# Fitting a nanobody to an HPr domain

The surface this nanobody covers runs from a pair of strands and a turn to a short helix and the loop after it. It belongs to an HPr domain-containing protein from Propionispora, and it mixes acidic, basic, aromatic and aliphatic side chains. Every structure and binding effect described here is a computational prediction, not a measurement.

Target sequence: MTRRSVEIISKNSLHPRRAAVFARAAGHFKCEIAVINGDYRVDGKSILGLISLEPQQGARIIIETDGEDEVRAVETLAKILEGQQI

Starting nanobody: QVQLQESGGGLVQAGGSLRVSCAASGRTSGIRVVAWFRQAPGKEREFLAAMILEGFTNYGDSVRGRFTISRDYAKNSVDLQLDGLRPEDTAVYYCAAGERFRVSSRPSTYEYWGQGTQVTVSS

Predicted starting complex, target first:
Amino acid sequence: MTRRSVEIISKNSLHPRRAAVFARAAGHFKCEIAVINGDYRVDGKSILGLISLEPQQGARIIIETDGEDEVRAVETLAKILEGQQI
Amino acid sequence: QVQLQESGGGLVQAGGSLRVSCAASGRTSGIRVVAWFRQAPGKEREFLAAMILEGFTNYGDSVRGRFTISRDYAKNSVDLQLDGLRPEDTAVYYCAAGERFRVSSRPSTYEYWGQGTQVTVSS
Repeated sequence: MTRRSVEIISKNSLHPRRAAVFARAAGHFKCEIAVINGDYRVDGKSILGLISLEPQQGARIIIETDGEDEVRAVETLAKILEGQQI
Repeated sequence: QVQLQESGGGLVQAGGSLRVSCAASGRTSGIRVVAWFRQAPGKEREFLAAMILEGFTNYGDSVRGRFTISRDYAKNSVDLQLDGLRPEDTAVYYCAAGERFRVSSRPSTYEYWGQGTQVTVSS
């Protein structure tokens, strides 16, 4: 299991279009993927899950991956989330 | 409105197993997640497990590997299989449900609650 923390500058980082990009990329990996905002945990492969996180500005989102491709997955997904900053 | 009903509680000897079930009735089309909690006398409610109804699951640390959450499509219920029971597992077991595609260990996350089912584990 691998974890990576990403600071959210804009609460638009997981609006529907950006959530879809993240979920599609996550779906290419075999590992289990969770995205965590404080006490809330969602399926990182689910657009509707990601939208439900509603991160505030300055929140630290944790990407948690568990499986054979977990390291590549966490690195790829962290870069996607970092690139979705405004 | 949504109503949750737990069943399957009872008395069991240490090392035994029970299966508790949660059935929802009423306006259930908006339910996205079901969770199980428990509360022993004098303690706060403890998160056990949750399931987003497409199969994504999460477990509390104290019960990981012993308890299994699953959906039973024949009974249209969300079940918690309790294996390797110990006297300290004695508690009222609660079903909770929420309308968002997210899980949490906080009881305040969930809009609907059942009345609970007693599980008693004798030594």

Residues are numbered sequentially along each chain, without an antibody numbering scheme. At the start, the binder's CDR2 loop lies over target Ala34 and Arg41 to Asp43, while CDR3 stretches from target Asp39 and Tyr40 to Leu48, Ser52 and Glu54. Each round mutates the best design so far, called the template, and is compared with it.

## CDR3 between strand and helix

What does Arg102→Ile do in the binder's CDR3? The modelled interface deteriorates. Arginine lies against target Tyr40 and hydrogen-bonds to the backbone of target Ser52, whereas the isoleucine variant cannot be placed reliably on the target. A short, nonpolar side chain probably cannot replace arginine's reach and polar tip.

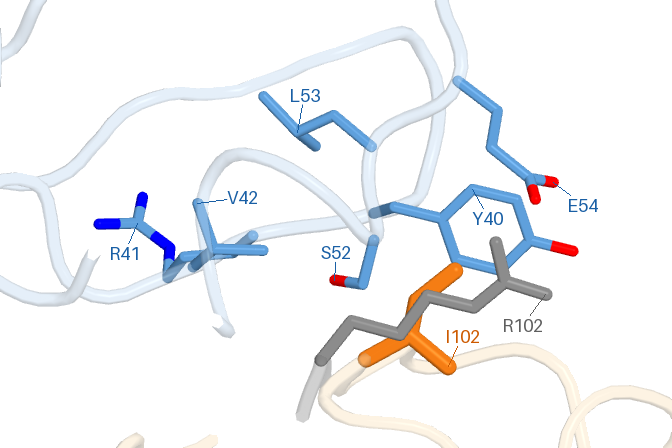
Arg102→Ile laid onto the template's pose near target Tyr40 and Ser52, with the old side chain gray, the new one orange and target residues blue. In every panel, a dashed line is a polar contact in that particular model; the description keeps to bonds found in a majority of the models.

How does the neighboring mutation Val103→Asp fare? Predicted affinity is lower. Valine rests against target Arg41, and their backbones share a hydrogen bond. Aspartate might seem a natural partner for arginine, but its pose is uncertain. It may be less suited to an extended backbone, and the acidic target Asp39 is also nearby.

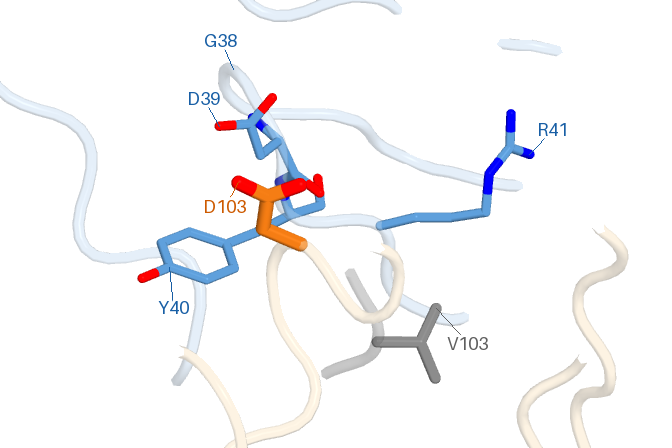
Val103→Asp laid onto the template's pose, with target Asp39, Tyr40 and Arg41.

What follows from Phe101→Pro, also in CDR3? The modelled interface improves, and proline enters the template. Like phenylalanine, it touches target Leu48, although the backbone hydrogen bond to target Ser52 disappears and binder Val103 stops resting against target Arg41. These losses do not explain the gain. Proline's ring may hold the loop in a useful shape while still offering a nonpolar surface.

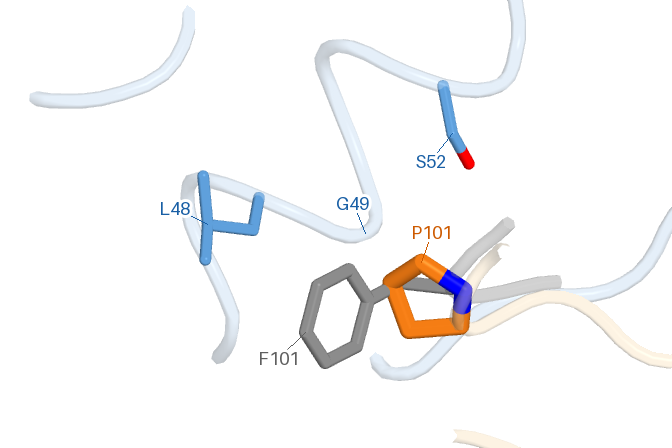
Phe101→Pro beside target Leu48, Gly49 and Ser52.

## The strand carrying target Arg41

What is the effect of Asn58→Asp in CDR2? It is computed to be unfavorable. Asparagine touches target Arg41 and hydrogen-bonds to it, while aspartate leaves the binding mode unresolved. The neutral amide seems to suit this site better, and a nearby opposite charge evidently does not guarantee a predicted gain.

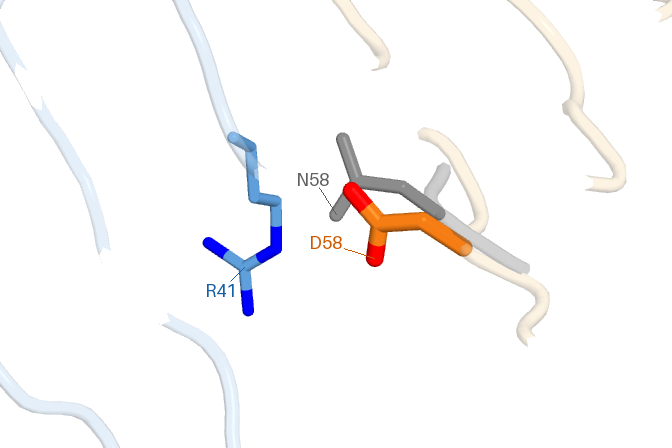
Asn58→Asp beside target Arg41.

How does CDR3 respond to Arg102→Phe? Predicted affinity falls sharply, and no dependable pose emerges. A phenyl ring could in principle stack on target Tyr40, where arginine lies, but it cannot donate the hydrogen bond to the backbone of target Ser52. That missing bond is a plausible cause.

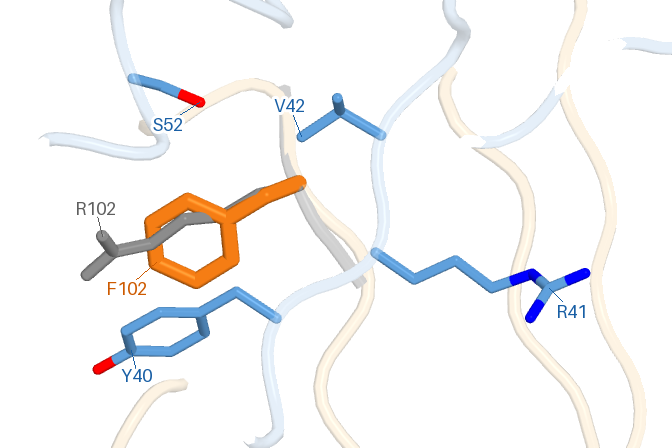
Arg102→Phe laid onto the template's pose, with target Tyr40, Val42 and Ser52.

What about the CDR3 pair Val103→His/Ser104→Leu? The modelled interface deteriorates badly. In the template, Val103 pairs with the backbone of target Arg41, while Ser104 touches target Tyr40 and hydrogen-bonds to the backbone of target Asp39. The variant has no trustworthy placement. Both replacements are larger and leucine lacks a hydroxyl, but their separate effects cannot be told apart.

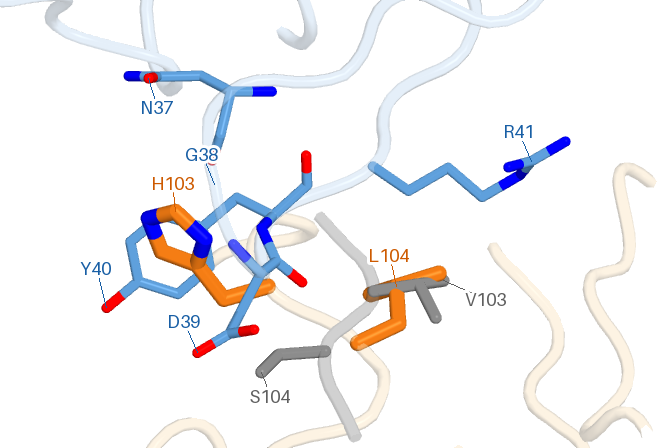
Val103→His/Ser104→Leu laid onto the template's pose, with target Asp39, Tyr40 and Arg41.

## CDR3 around target Tyr40

What happens with Thr109→Lys, farther along CDR3? The mutation is expected to enhance affinity and is carried forward. Lysine keeps threonine's contact with target Tyr40. Elsewhere, binder Arg102 gains a hydrogen bond to that tyrosine, and binder Asn58 loses its bond to target Arg41. Lysine's long chain may suit the ring while bringing positive charge toward target Asp39.

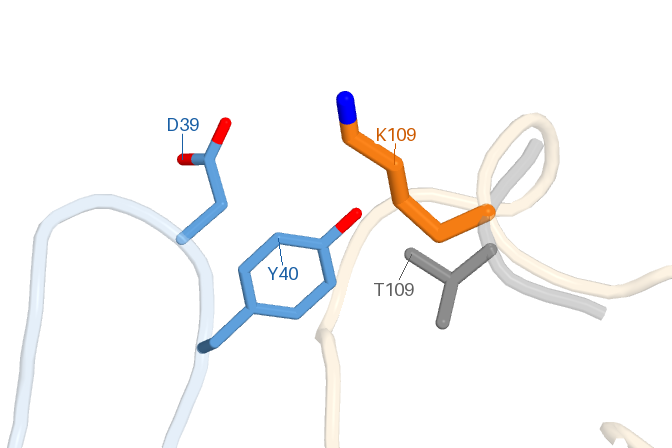
Thr109→Lys beside target Asp39 and Tyr40.

Where does Val103→Tyr lead? Predicted affinity is far lower. Valine's backbone bond to target Arg41 can no longer be confirmed, because the variant's position is uncertain. Tyrosine has the same backbone groups, so its large ring may disturb the shape that lets the two chains pair.

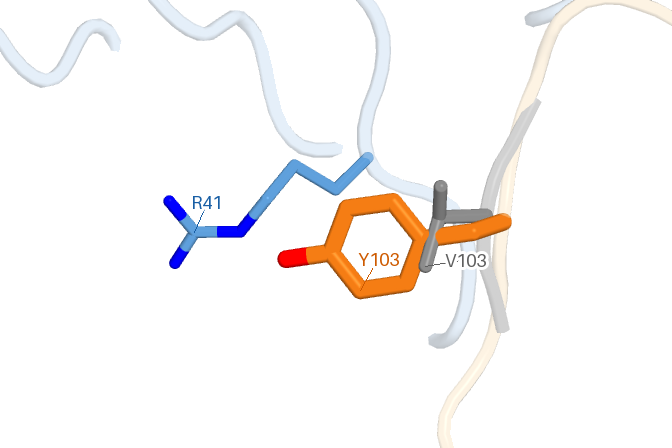
Val103→Tyr beside target Arg41.

And how does Arg102→Tyr compare with the template? It is computed to be strongly unfavorable. Arginine now hydrogen-bonds to both target Tyr40 and the backbone of target Ser52, and the model finds no convincing arrangement with tyrosine in its place. A hydroxyl on a rigid ring apparently cannot stand in for a flexible, charged side chain with several donors.

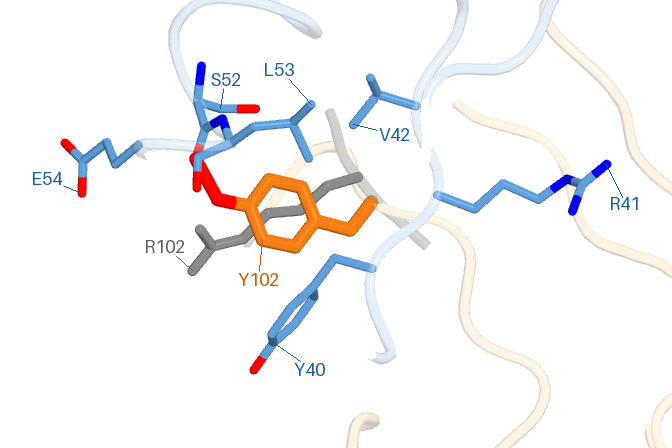
Arg102→Tyr among target Tyr40, Ser52 and Glu54.

What comes of reversing a charge with Lys109→Glu? The mutation is expected to reduce affinity. Glutamate still touches target Tyr40 and even adds a hydrogen bond to it, but binder Ser104 loses its bond to the backbone of target Asp39. Negative charge near that aspartate may unsettle the loop, which would fit the earlier preference for lysine over threonine.

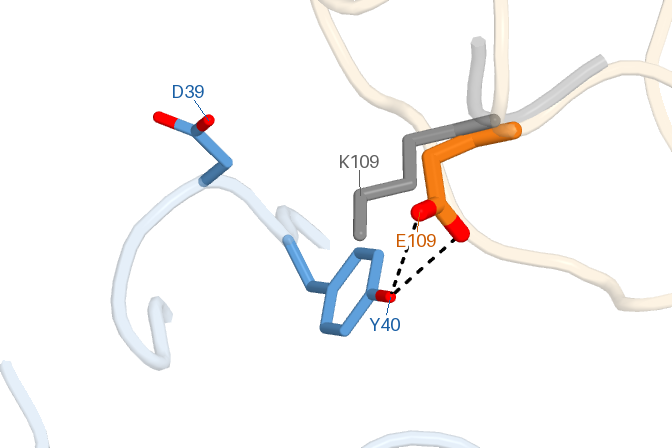
Lys109→Glu beside target Asp39 and Tyr40.

## The strand face shared by CDR2 and CDR3

What does Phe56→Met/Arg102→Ser, spanning CDR2 and CDR3, bring? Predicted affinity drops steeply. Phenylalanine covers target Ala34, Arg41, Val42 and Asp43, and arginine links target Tyr40 and Ser52. With a flexible chain replacing the ring and a short one replacing arginine, the complex is poorly defined. Either mutation, or both, could be responsible.

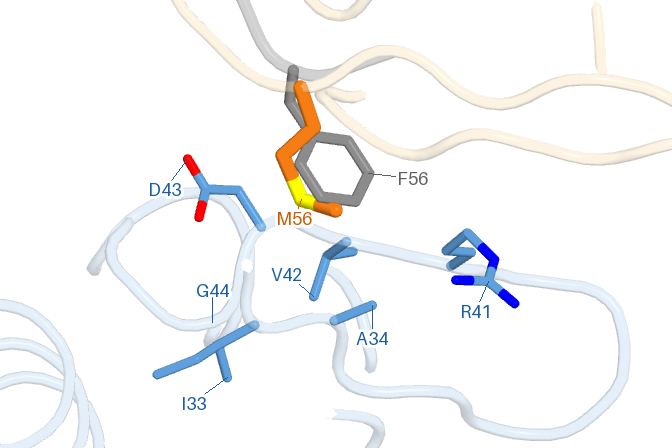
Phe56→Met laid onto the template's pose, with target Ala34, Arg41, Val42 and Asp43.

How does Ile52→Leu play out in the binder's CDR2? The modelled interface deteriorates. Isoleucine only grazes target Arg41 and Asp43, and leucine grazes just Asp43, while binder Pro101 gains contact with target Ser52. Such small shifts explain little. Isoleucine's branching next to the backbone may help support CDR2.

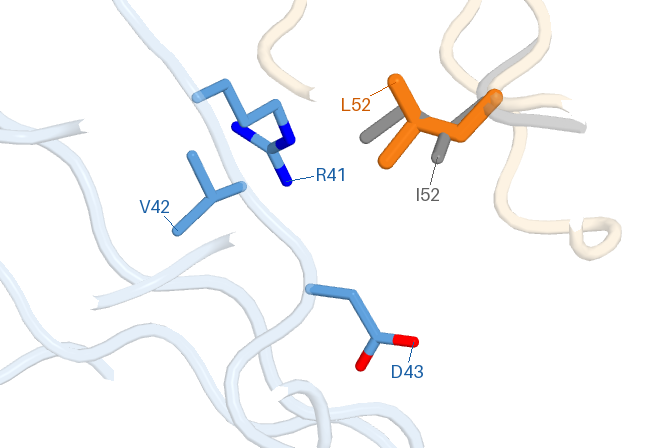
Binder Ile52→Leu near target Arg41, Val42 and Asp43.

What is the result of Arg102→Val in CDR3? It is expected to reduce affinity greatly. Valine can make neither of arginine's side-chain hydrogen bonds, to target Tyr40 and Ser52, and the variant has no reliable pose. With aliphatic and aromatic replacements all faring worse, the position seems to need arginine's combination of length, charge and donors.

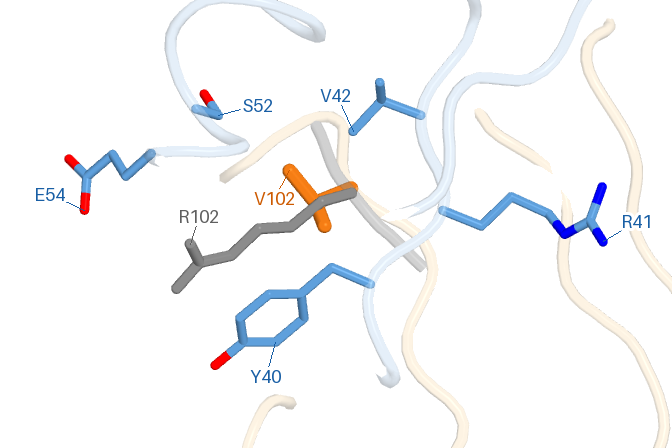
Arg102→Val among target Tyr40, Ser52 and Glu54.

What changes with Ser104→Ala? Predicted affinity is lower. Alanine stays against target Tyr40, but serine's hydrogen bond to the backbone of target Asp39 is gone. Since the two residues differ only by a hydroxyl, that bond probably helps fasten CDR3 to the target's turn.

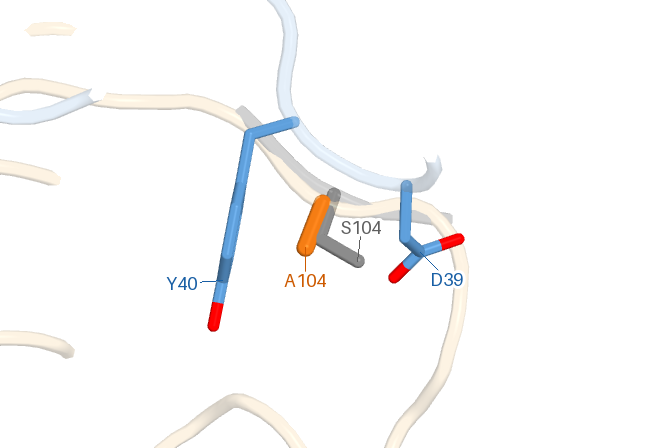
Ser104→Ala beside target Asp39 and Tyr40.

How does CDR2 take Phe56→Ser? The modelled interface deteriorates severely. The ring spreads over target Ala34, Arg41, Val42 and Asp43, and with serine the binder's placement becomes doubtful. Although this patch includes charged residues, it seems to call for broad nonpolar cover, which a small polar side chain cannot give.

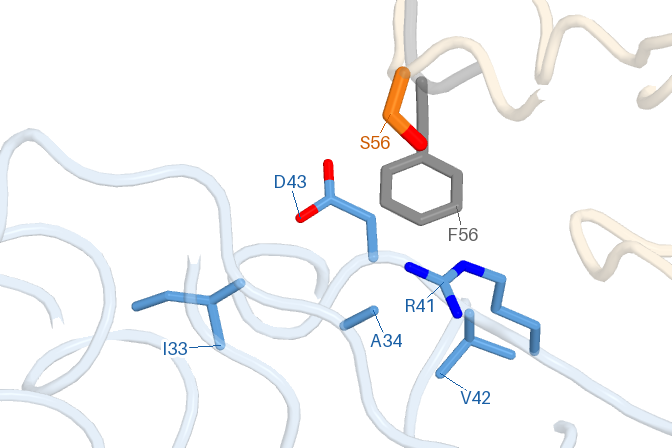
Phe56→Ser facing target Ala34, Arg41, Val42 and Asp43.

What does Val103→Ile do in CDR3? It is computed to be favorable and joins the template. The backbone bond to target Arg41 remains and no new contact appears, so the cause is not evident from the contacts. Valine and isoleucine are both nonpolar and beta-branched, which suits strand-like pairing and may explain why they outperform aspartate and tyrosine here.

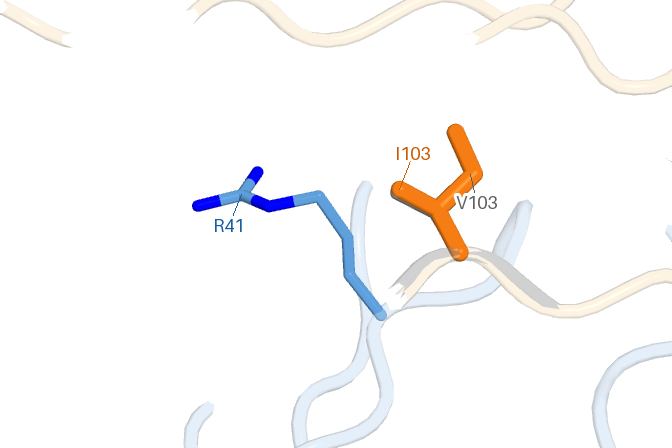
Val103→Ile beside target Arg41.

## Across CDR1, CDR2 and CDR3

What is the effect of Gly30→Ser in CDR1? Predicted affinity is essentially unchanged, and the template keeps glycine. Neither residue makes lasting contact with the target, so the added hydroxyl presumably has little to act on.

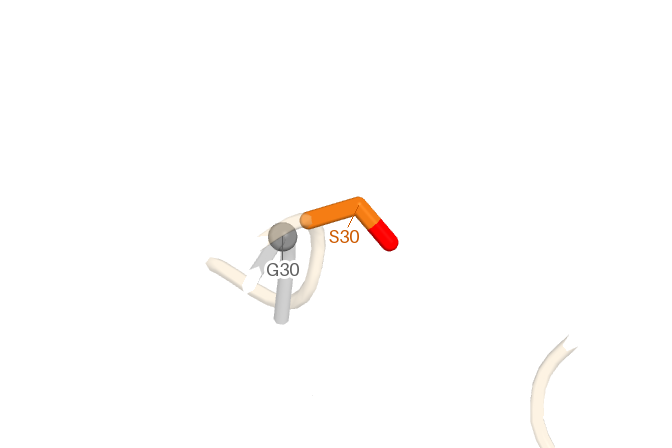
Gly30→Ser, with no target residue close enough to be drawn.

How does the binder fare with Ile52→Asp in CDR2? The mutation is computed to be highly unfavorable. Where isoleucine merely brushes target Asp43, aspartate sets one negative charge close to another. Binder Pro101 gains contact with target Ser52, as it does in the leucine variant. Repulsion is the likely reason this loss is so much larger than with leucine.

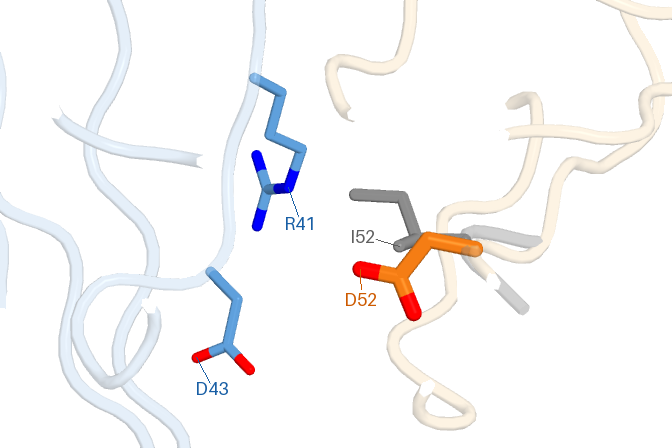
Binder Ile52→Asp near target Arg41 and Asp43.

What do the CDR3 mutations Glu99→Val/Tyr110→Trp produce together? The modelled interface improves, and both are kept. Neither position touches the target consistently before or after, so direct contacts offer no explanation. Removing a negative charge or changing how the loop is supported might help, but neither mutation can be credited alone.

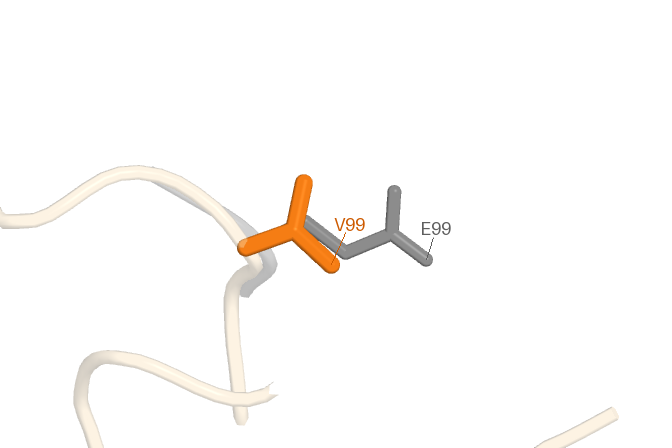
Glu99→Val, with no target residue close enough to be drawn.

## The whole interface

The best design carries Glu99→Val/Phe101→Pro/Val103→Ile/Thr109→Lys/Tyr110→Trp. Its predicted affinity is far higher than that of the starting nanobody, and its interface is modelled with confidence.

Final nanobody: QVQLQESGGGLVQAGGSLRVSCAASGRTSGIRVVAWFRQAPGKEREFLAAMILEGFTNYGDSVRGRFTISRDYAKNSVDLQLDGLRPEDTAVYYCAAGVRPRISSRPSKWEYWGQGTQVTVSS

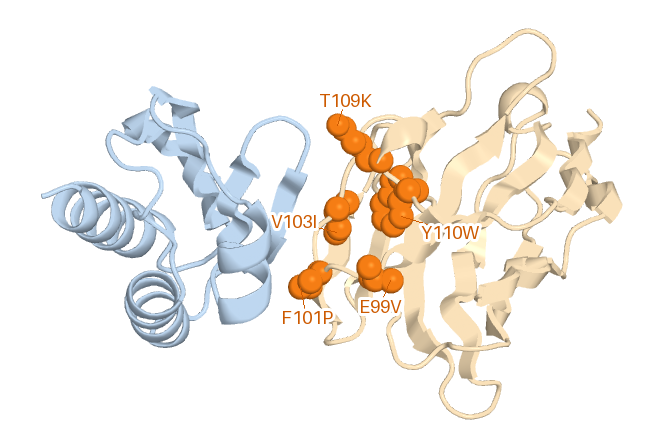
The final complex, with the target pale blue, the binder pale orange and side chains that differ from the start as orange spheres.

The predictions favor a binder that covers the strand face with a broad nonpolar side chain, as Phe56 does over target Ala34 and Arg41 to Asp43. Nearby, they prefer isoleucine at binder position 52 and neutral asparagine at 58.

In CDR3, they favor proline at 101 against target Leu48 and Gly49, and arginine at 102 bridging target Tyr40 and the Ser52 backbone. Position 103 does best with a beta-branched, nonpolar residue whose backbone pairs with target Arg41, and position 104 with serine bonded to the Asp39 backbone.

Positive charges meet the target's acidic edges in the final model: binder Arg100 forms a salt bridge with Glu54, and binder Arg106 and Lys109 do so with Asp39. Of these positions, only 109 is varied, so the importance of the two arginines is untested. Val99 and Trp110 are favored as a pair, apparently indirectly.

The predictions argue against acidic residues at binder positions 52, 58, 103 and 109, a bulky ring at 103, a small polar residue at 56, and giving up either the hydroxyl at 104 or the arginine at 102.